Biochemist: The target is a VOC family protein from Staphylococcaceae: MKVTNLRLLTNNYQTMFHFYNDKLKLECMYGDLDSNYADFKFGDIYLSLFNKKAMMSVLNFKENDEFKNFQQAIIIKVDDLHATYDYVSKITNIITKPTERIEWGINCFHIVDPDENILEFYTDI

The starting binder is a nanobody: QLQLVESGGGLVQAGGSMRLSCAASRNTYGSIVGWHRQAPGKQRELVAKIIFDFPSYADSVKGRFTISRDNTKNTVYLQMNSLKVEDTAVYYCAAYDSYSRRTYWGQGTQVTVSS

Where does it sit?

Structural biologist: On a site combining the target's aromatic Y30, Y37, F50 and W104 with its charged R7, D39 and E120. Numbering is sequential along each chain. All structures and binding outcomes here are computed, not measured.

Biochemist: Which way does binding move with Y99I in the binder?

Structural biologist: Predicted binding deteriorates. In CDR3, Y99 hydrogen-bonds to target R7 and E120 and rests against W104, I106 and Y122. Isoleucine has neither ring nor hydroxyl, which probably explains the loss, though the variant cannot be placed reliably.

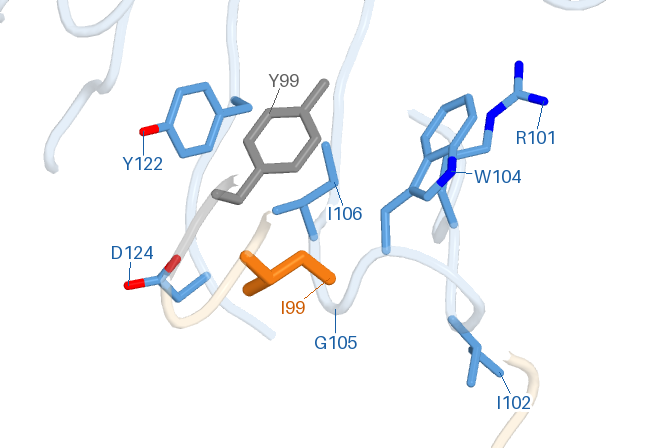
Y99I overlaid on the earlier pose, with the old side chain gray, the new one orange, and target residues including W104, I106 and Y122 blue. Dashes in these pictures mark polar contacts in a single prediction; the text goes by what most predictions agree on, which may be fewer bonds.

Biochemist: True or false: S31L, F52A and S98L together weaken binding.

Structural biologist: False; predicted binding is far stronger, and this becomes the working design. L98 trades serine's hydrogen bonds to target Y37 and D39 for packing against Y37 and F50. L31 leans on target E103, while A52 gives up phenylalanine's contacts with target F50 and W104. The pose shifts, bringing binder I51 onto target F50 and binder Y29 onto target S57 and V58. Better hydrophobic fit is plausible, but no single mutation can take the credit.

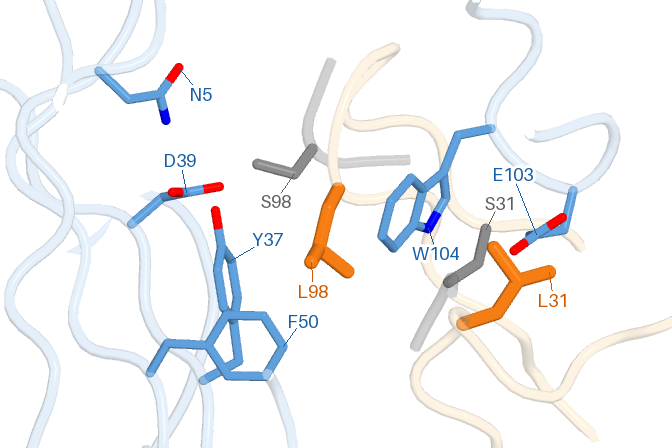
S98L and S31L with target Y37, D39, F50 and E103.

Biochemist: Would L31Y, Y96R and R101K destabilise the complex?

Structural biologist: Yes, greatly, by the prediction. Y31 adds a hydrogen bond to the target's E103 backbone. R96 forms a salt bridge with target D39 but loses the ring's packing against Y37. K101 retains a salt bridge to target D39 yet approaches its positive R7, which loses its bond to binder Y99. Repulsion and lost packing may outweigh the gains.

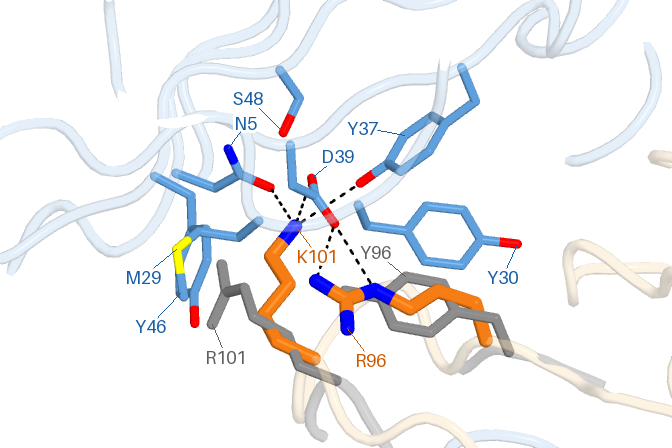
R101K and Y96R with target Y30, Y37, D39 and Y46.

Biochemist: What would you expect from G30F, K49R and S56Q?

Structural biologist: Expect weaker binding. F30 reaches target V58 but loses glycine's backbone hydrogen bond to target W104. R49 keeps the salt bridge to target D32, and Q56 moves its hydrogen bond from target D34 to D32. Binder Y99 and R101 lose their respective polar links to target R7 and D39, so the cost may extend into CDR3.

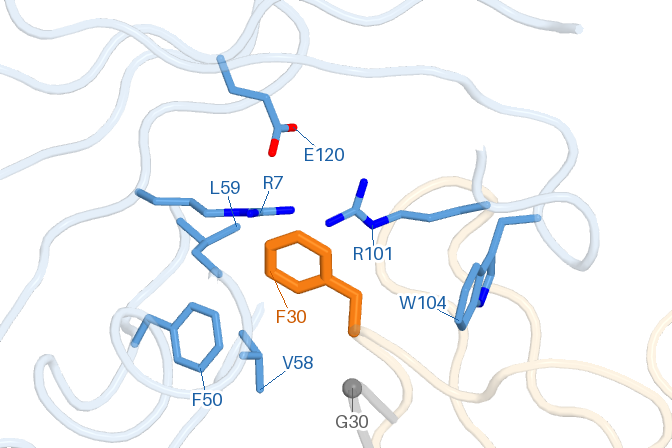
G30F with target F50, V58 and W104.

Biochemist: Would L98Y, Y99I and R101I raise or lower binding relative to the working design?

Structural biologist: Lower it sharply, the prediction says. The mutations alter L98's fit against target Y37 and F50, remove Y99's hydroxyl, and erase the charge R101 pairs with target D39. With no dependable pose, the new contacts are unknown.

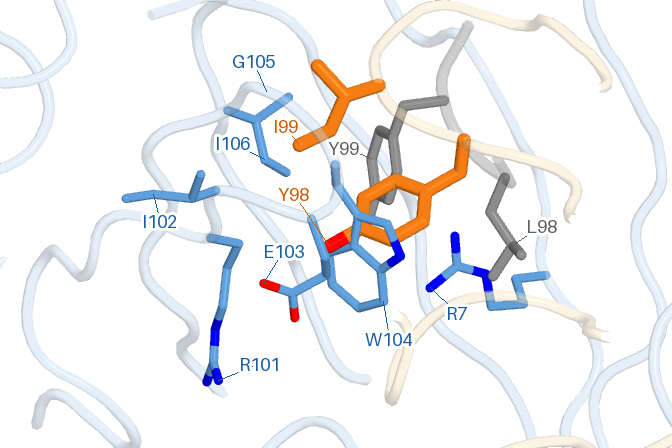
Y99I and L98Y overlaid on the earlier pose, with target R7, W104 and I106.

Biochemist: Does I51H outperform the working design?

Structural biologist: No, it is predicted to do far worse. I51, in CDR2, lies against target F50. The more polar histidine probably suits that hydrophobic contact poorly, although its placement is uncertain.

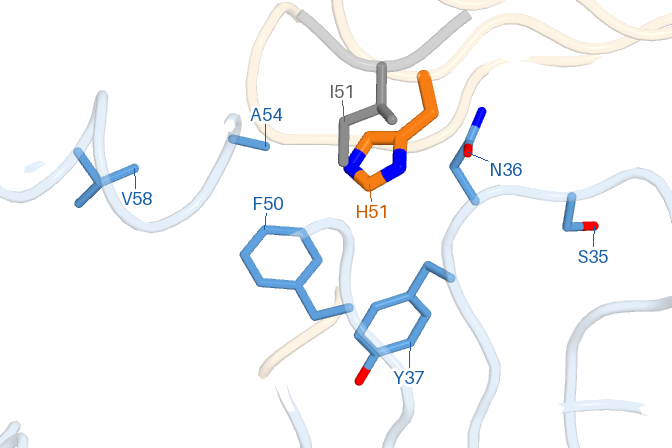
I51H with target N36, Y37 and F50.

Biochemist: In which direction do F54N, L98I and R101Y take binding?

Structural biologist: Steeply downward, as modelled. Beforehand, F54 touches target K53 and A54, L98 meets target Y37 and F50, and R101 pairs with target D39. Losing the ring at 54 or the charge at 101 could matter, but no trustworthy pose emerges.

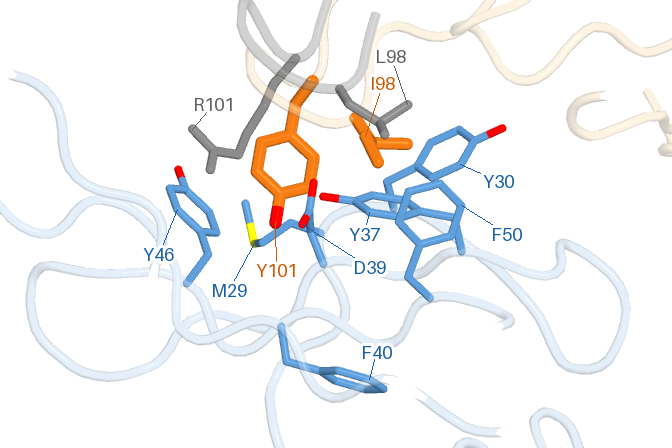
R101Y and L98I overlaid on the earlier pose, with target Y37, D39, Y46 and F50.

Biochemist: True or false: Y29M, L98E and Y99E make a weaker binder.

Structural biologist: True, far weaker in the prediction. Methionine cannot reproduce Y29's hydroxyl bond to target S57, and glutamates replace side chains that cover target F50, W104 and I106. Burying acids there, near target E120, is probably costly, though the new arrangement is unresolved.

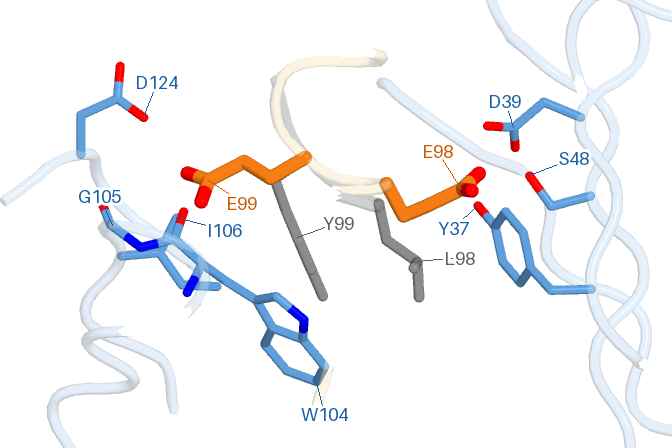
Y99E and L98E overlaid on the earlier pose, with target Y37, D39, W104 and I106.

Biochemist: Should I51S, A52F and Y96M make the complex less stable?

Structural biologist: Yes, computed stability falls substantially. F52 regains target F50 and W104, but S51 leaves that F50 for target S35, and M96 loses tyrosine's contacts with target Y37 and D39. The pose shifts, separating binder Y29 from target S57 and V58. The restored ring apparently cannot compensate.

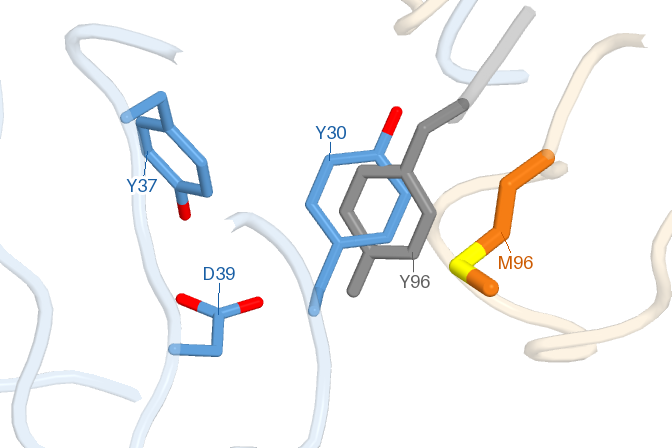
Y96M with target Y30, Y37 and D39.

Biochemist: What should happen with F54H?

Structural biologist: Expect binding to weaken. H54 keeps phenylalanine's packing against target K53 and A54, adding hydrogen bonds to the K53 backbone and S57. However, binder Y29 loses its own bond to S57, binder L31 leaves target E103, and binder K49 loses its salt bridge to target D32. The local gains seem to cost more elsewhere.

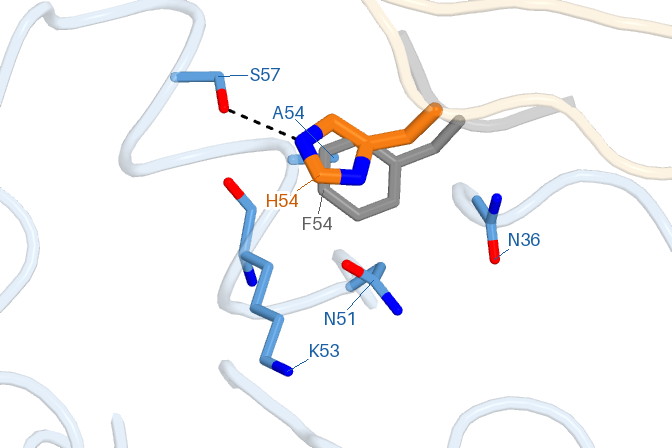
F54H with target K53, A54 and S57.

Biochemist: Would F54M, S56G and Y96E raise binding or lower it?

Structural biologist: They are expected to lower it. M54 still touches target A54, but G56 loses serine's hydrogen bond to the target's D34 backbone. E96 retains target Y30 while losing Y37 and D39. An acid is probably a poor substitute for a hydroxyl that bonds to aspartate.

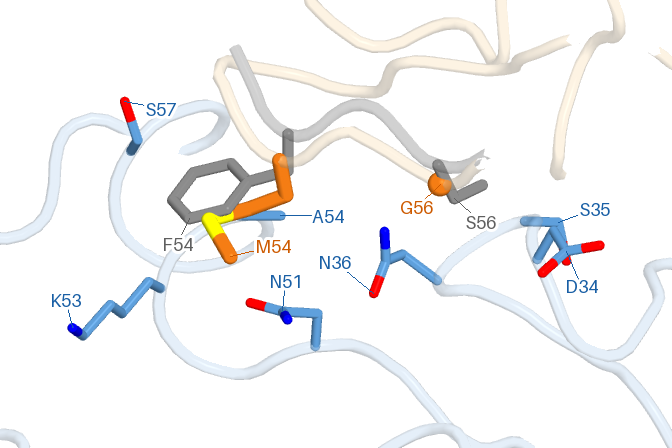
F54M and S56G with target D34, N36, N51 and A54.

Biochemist: Does a design with Y96F, L98G and Y99L beat the working design?

Structural biologist: No, its predicted binding falls far short. It lacks the hydroxyls that bond to target D39, R7 and E120, and the leucine that meets target Y37 and F50. Any of these losses could contribute; the pose is too uncertain to say more.

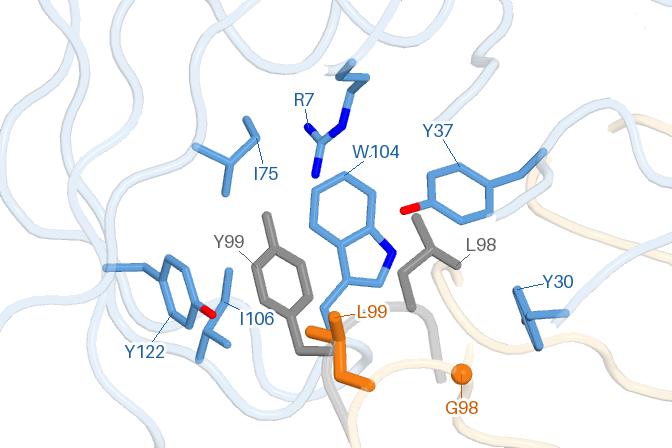
Y99L and L98G with target R7, Y37, W104 and Y122.

Biochemist: Which way does G30L move binding?

Structural biologist: Markedly down, in the prediction. L30 keeps glycine's backbone bond to target W104 and adds packing against the target's V58, R101, E103 and W104. These contacts do not explain the loss. Perhaps CDR1 needs glycine's small size or backbone freedom.

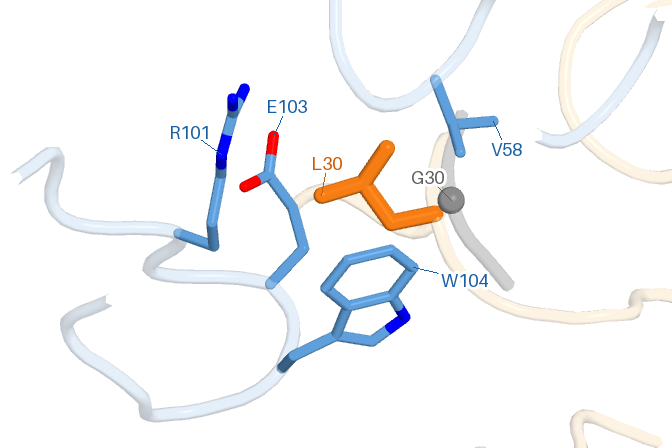
G30L with target V58, R101, E103 and W104.

Biochemist: True or false: D97N weakens binding.

Structural biologist: False; modelled binding strengthens, and D97N joins the working design. Both side chains lie against target W104, but asparagine also hydrogen-bonds to the target backbone at E103 and W104. Its amide can donate to backbone carbonyls where aspartate cannot, which likely explains the gain.

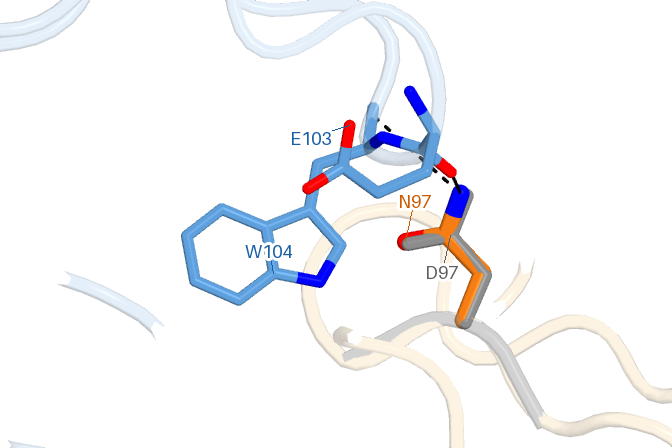
D97N with target E103 and W104.

Biochemist: Would you expect Y99L to destabilise the complex?

Structural biologist: Yes, the predicted loss is large. Y99 bonds to target E120 and nestles among W104, I106 and Y122. The leucine variant has no reliable placement, but hydrophobicity alone appears insufficient, as with isoleucine.

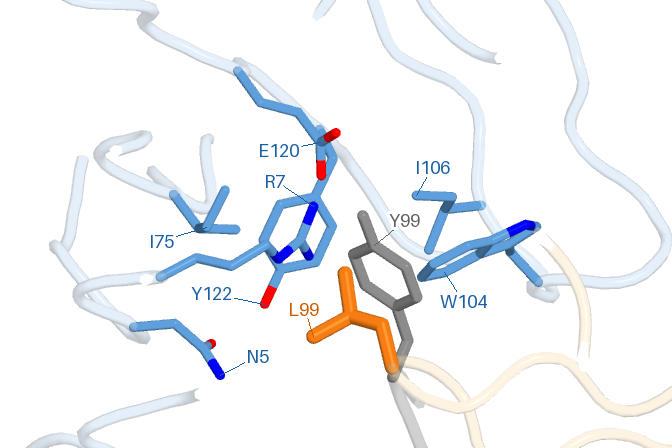
Y99L with target W104, I106, E120 and Y122.

Biochemist: What do you expect of L31S, I32D and L98I?

Structural biologist: Expect stronger binding; all three enter the working design. I98 keeps target Y37 and F50 and adds W104. Binder D32 gives up isoleucine's contact with target Y37 but hydrogen-bonds to target Y30. S31 largely releases target E103, and binder K49 loses its salt bridge to the target's D32. The gains apparently prevail, though their shares are unknown. L98I also appears in an earlier, much poorer design, so its companions matter.

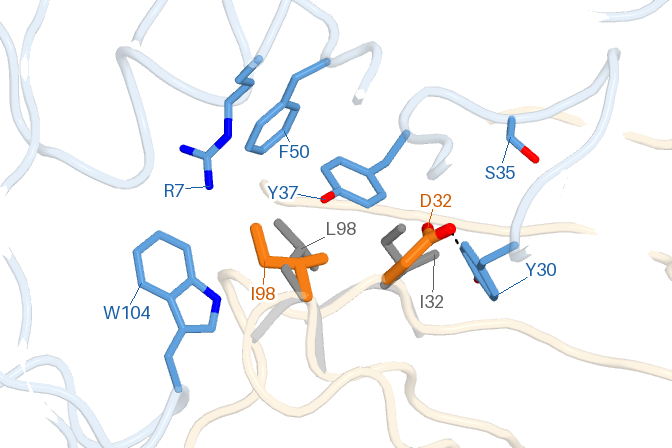
L98I and I32D with target Y30, Y37, F50 and W104.

Biochemist: Against that design, would Y29M, D32W and A52I raise or lower binding?

Structural biologist: Lower it considerably, as computed. M29 loses target S57 and V58. W32 exchanges the hydrogen bond to target Y30 for broad aromatic packing, and I52 extends beyond target A54 to F50 and V58. Binder I51 loses target F50, and binder K49 its bonds to target Y30 and S35. The added bulk may displace useful neighbours.

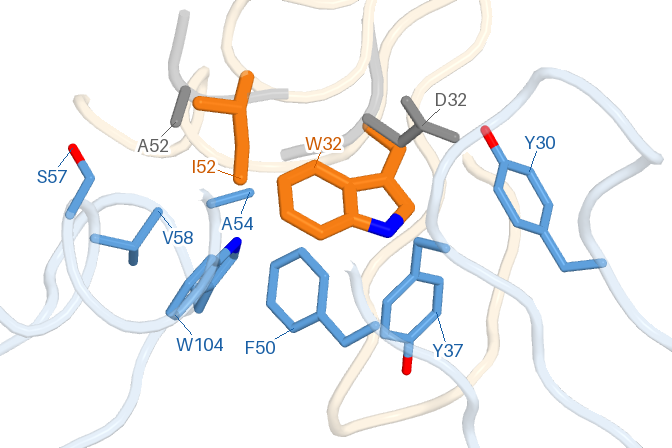
D32W and A52I with target Y30, Y37, F50, V58 and W104.

Biochemist: Does the combination of Y29H, Y57H and R101E outperform the working design?

Structural biologist: No, it is predicted to bind much more weakly. Beforehand, Y29 bonds to target S57, Y57 only grazes target D34, and R101 rests on target Y46. Reversing that arginine's charge near target D39 might cause repulsion, but there is no credible pose to check.

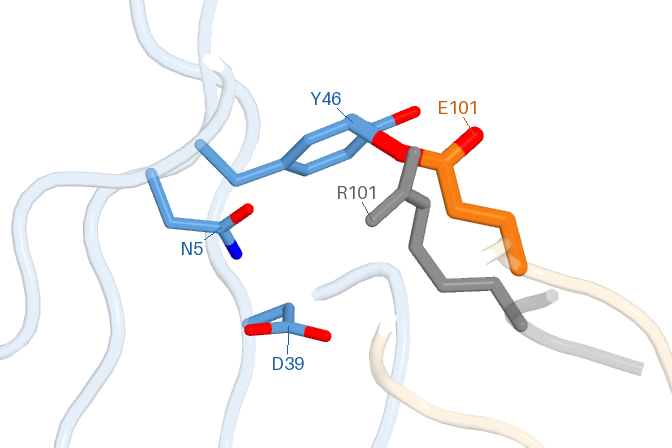
R101E with target N5, D39 and Y46.

Biochemist: How does binding change with N97D, Y99L and R102E?

Structural biologist: Predicted binding deteriorates greatly. D97 loses asparagine's bond to the target's W104 backbone. L99 touches target I75, W104 and I106 but forfeits R7, E120 and Y122. Binder position 102 makes no lasting contact either way, so the other two mutations are likelier causes.

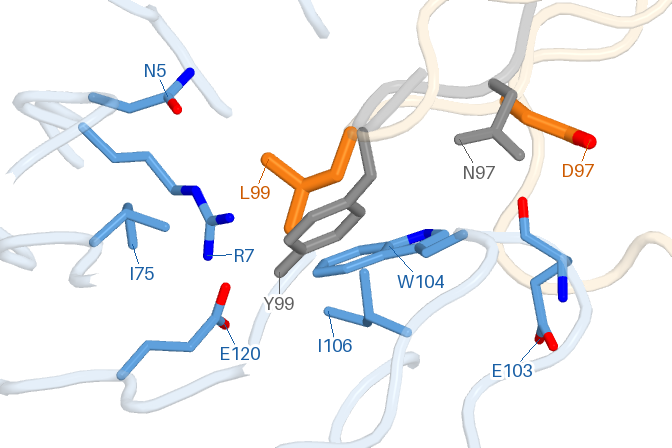
Y99L and N97D with target R7, E103, W104, I106 and E120.

Biochemist: Which design ranks highest overall?

Structural biologist: The one carrying I32D, F52A, D97N and S98I, with serine back at 31, which is predicted to bind far better than the start: QLQLVESGGGLVQAGGSMRLSCAASRNTYGSDVGWHRQAPGKQRELVAKIIADFPSYADSVKGRFTISRDNTKNTVYLQMNSLKVEDTAVYYCAAYNIYSRRTYWGQGTQVTVSS

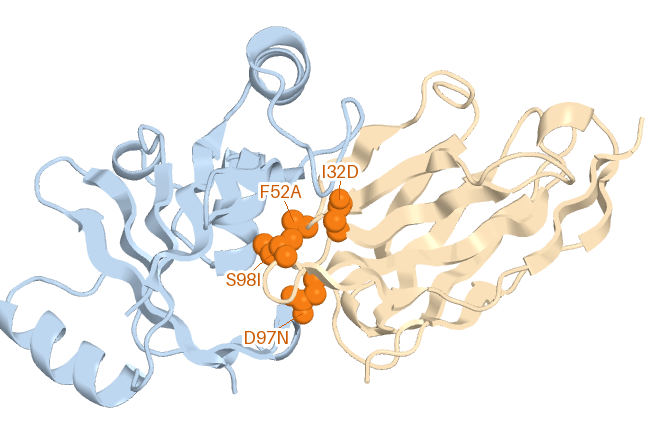
The final complex, with the target pale blue, the binder pale orange, and side chains that differ from the start as orange spheres.

Biochemist: What does this target want from a binder?

Structural biologist: The predictions favor a CDR3 that combines packing with well-placed hydrogen bonds. Single mutations support tyrosine at 99, reaching target R7 and E120, and asparagine at 97, bonding to the target's W104 backbone. In the other loops, they support glycine at 30, hydrophobic isoleucine at 51 against target F50, and phenylalanine at 54 against target K53 and A54.

Grouped mutations suggest, less firmly, an aliphatic side chain at binder position 98, tyrosines at 29 and 96, aspartate at 32, a small residue at 52 and arginine at 101. The predictions disfavor aliphatic replacements at 99, bulk at 30, and acids along 96 to 99 or at 101. They also give little reward to extra contacts that come at the expense of existing ones.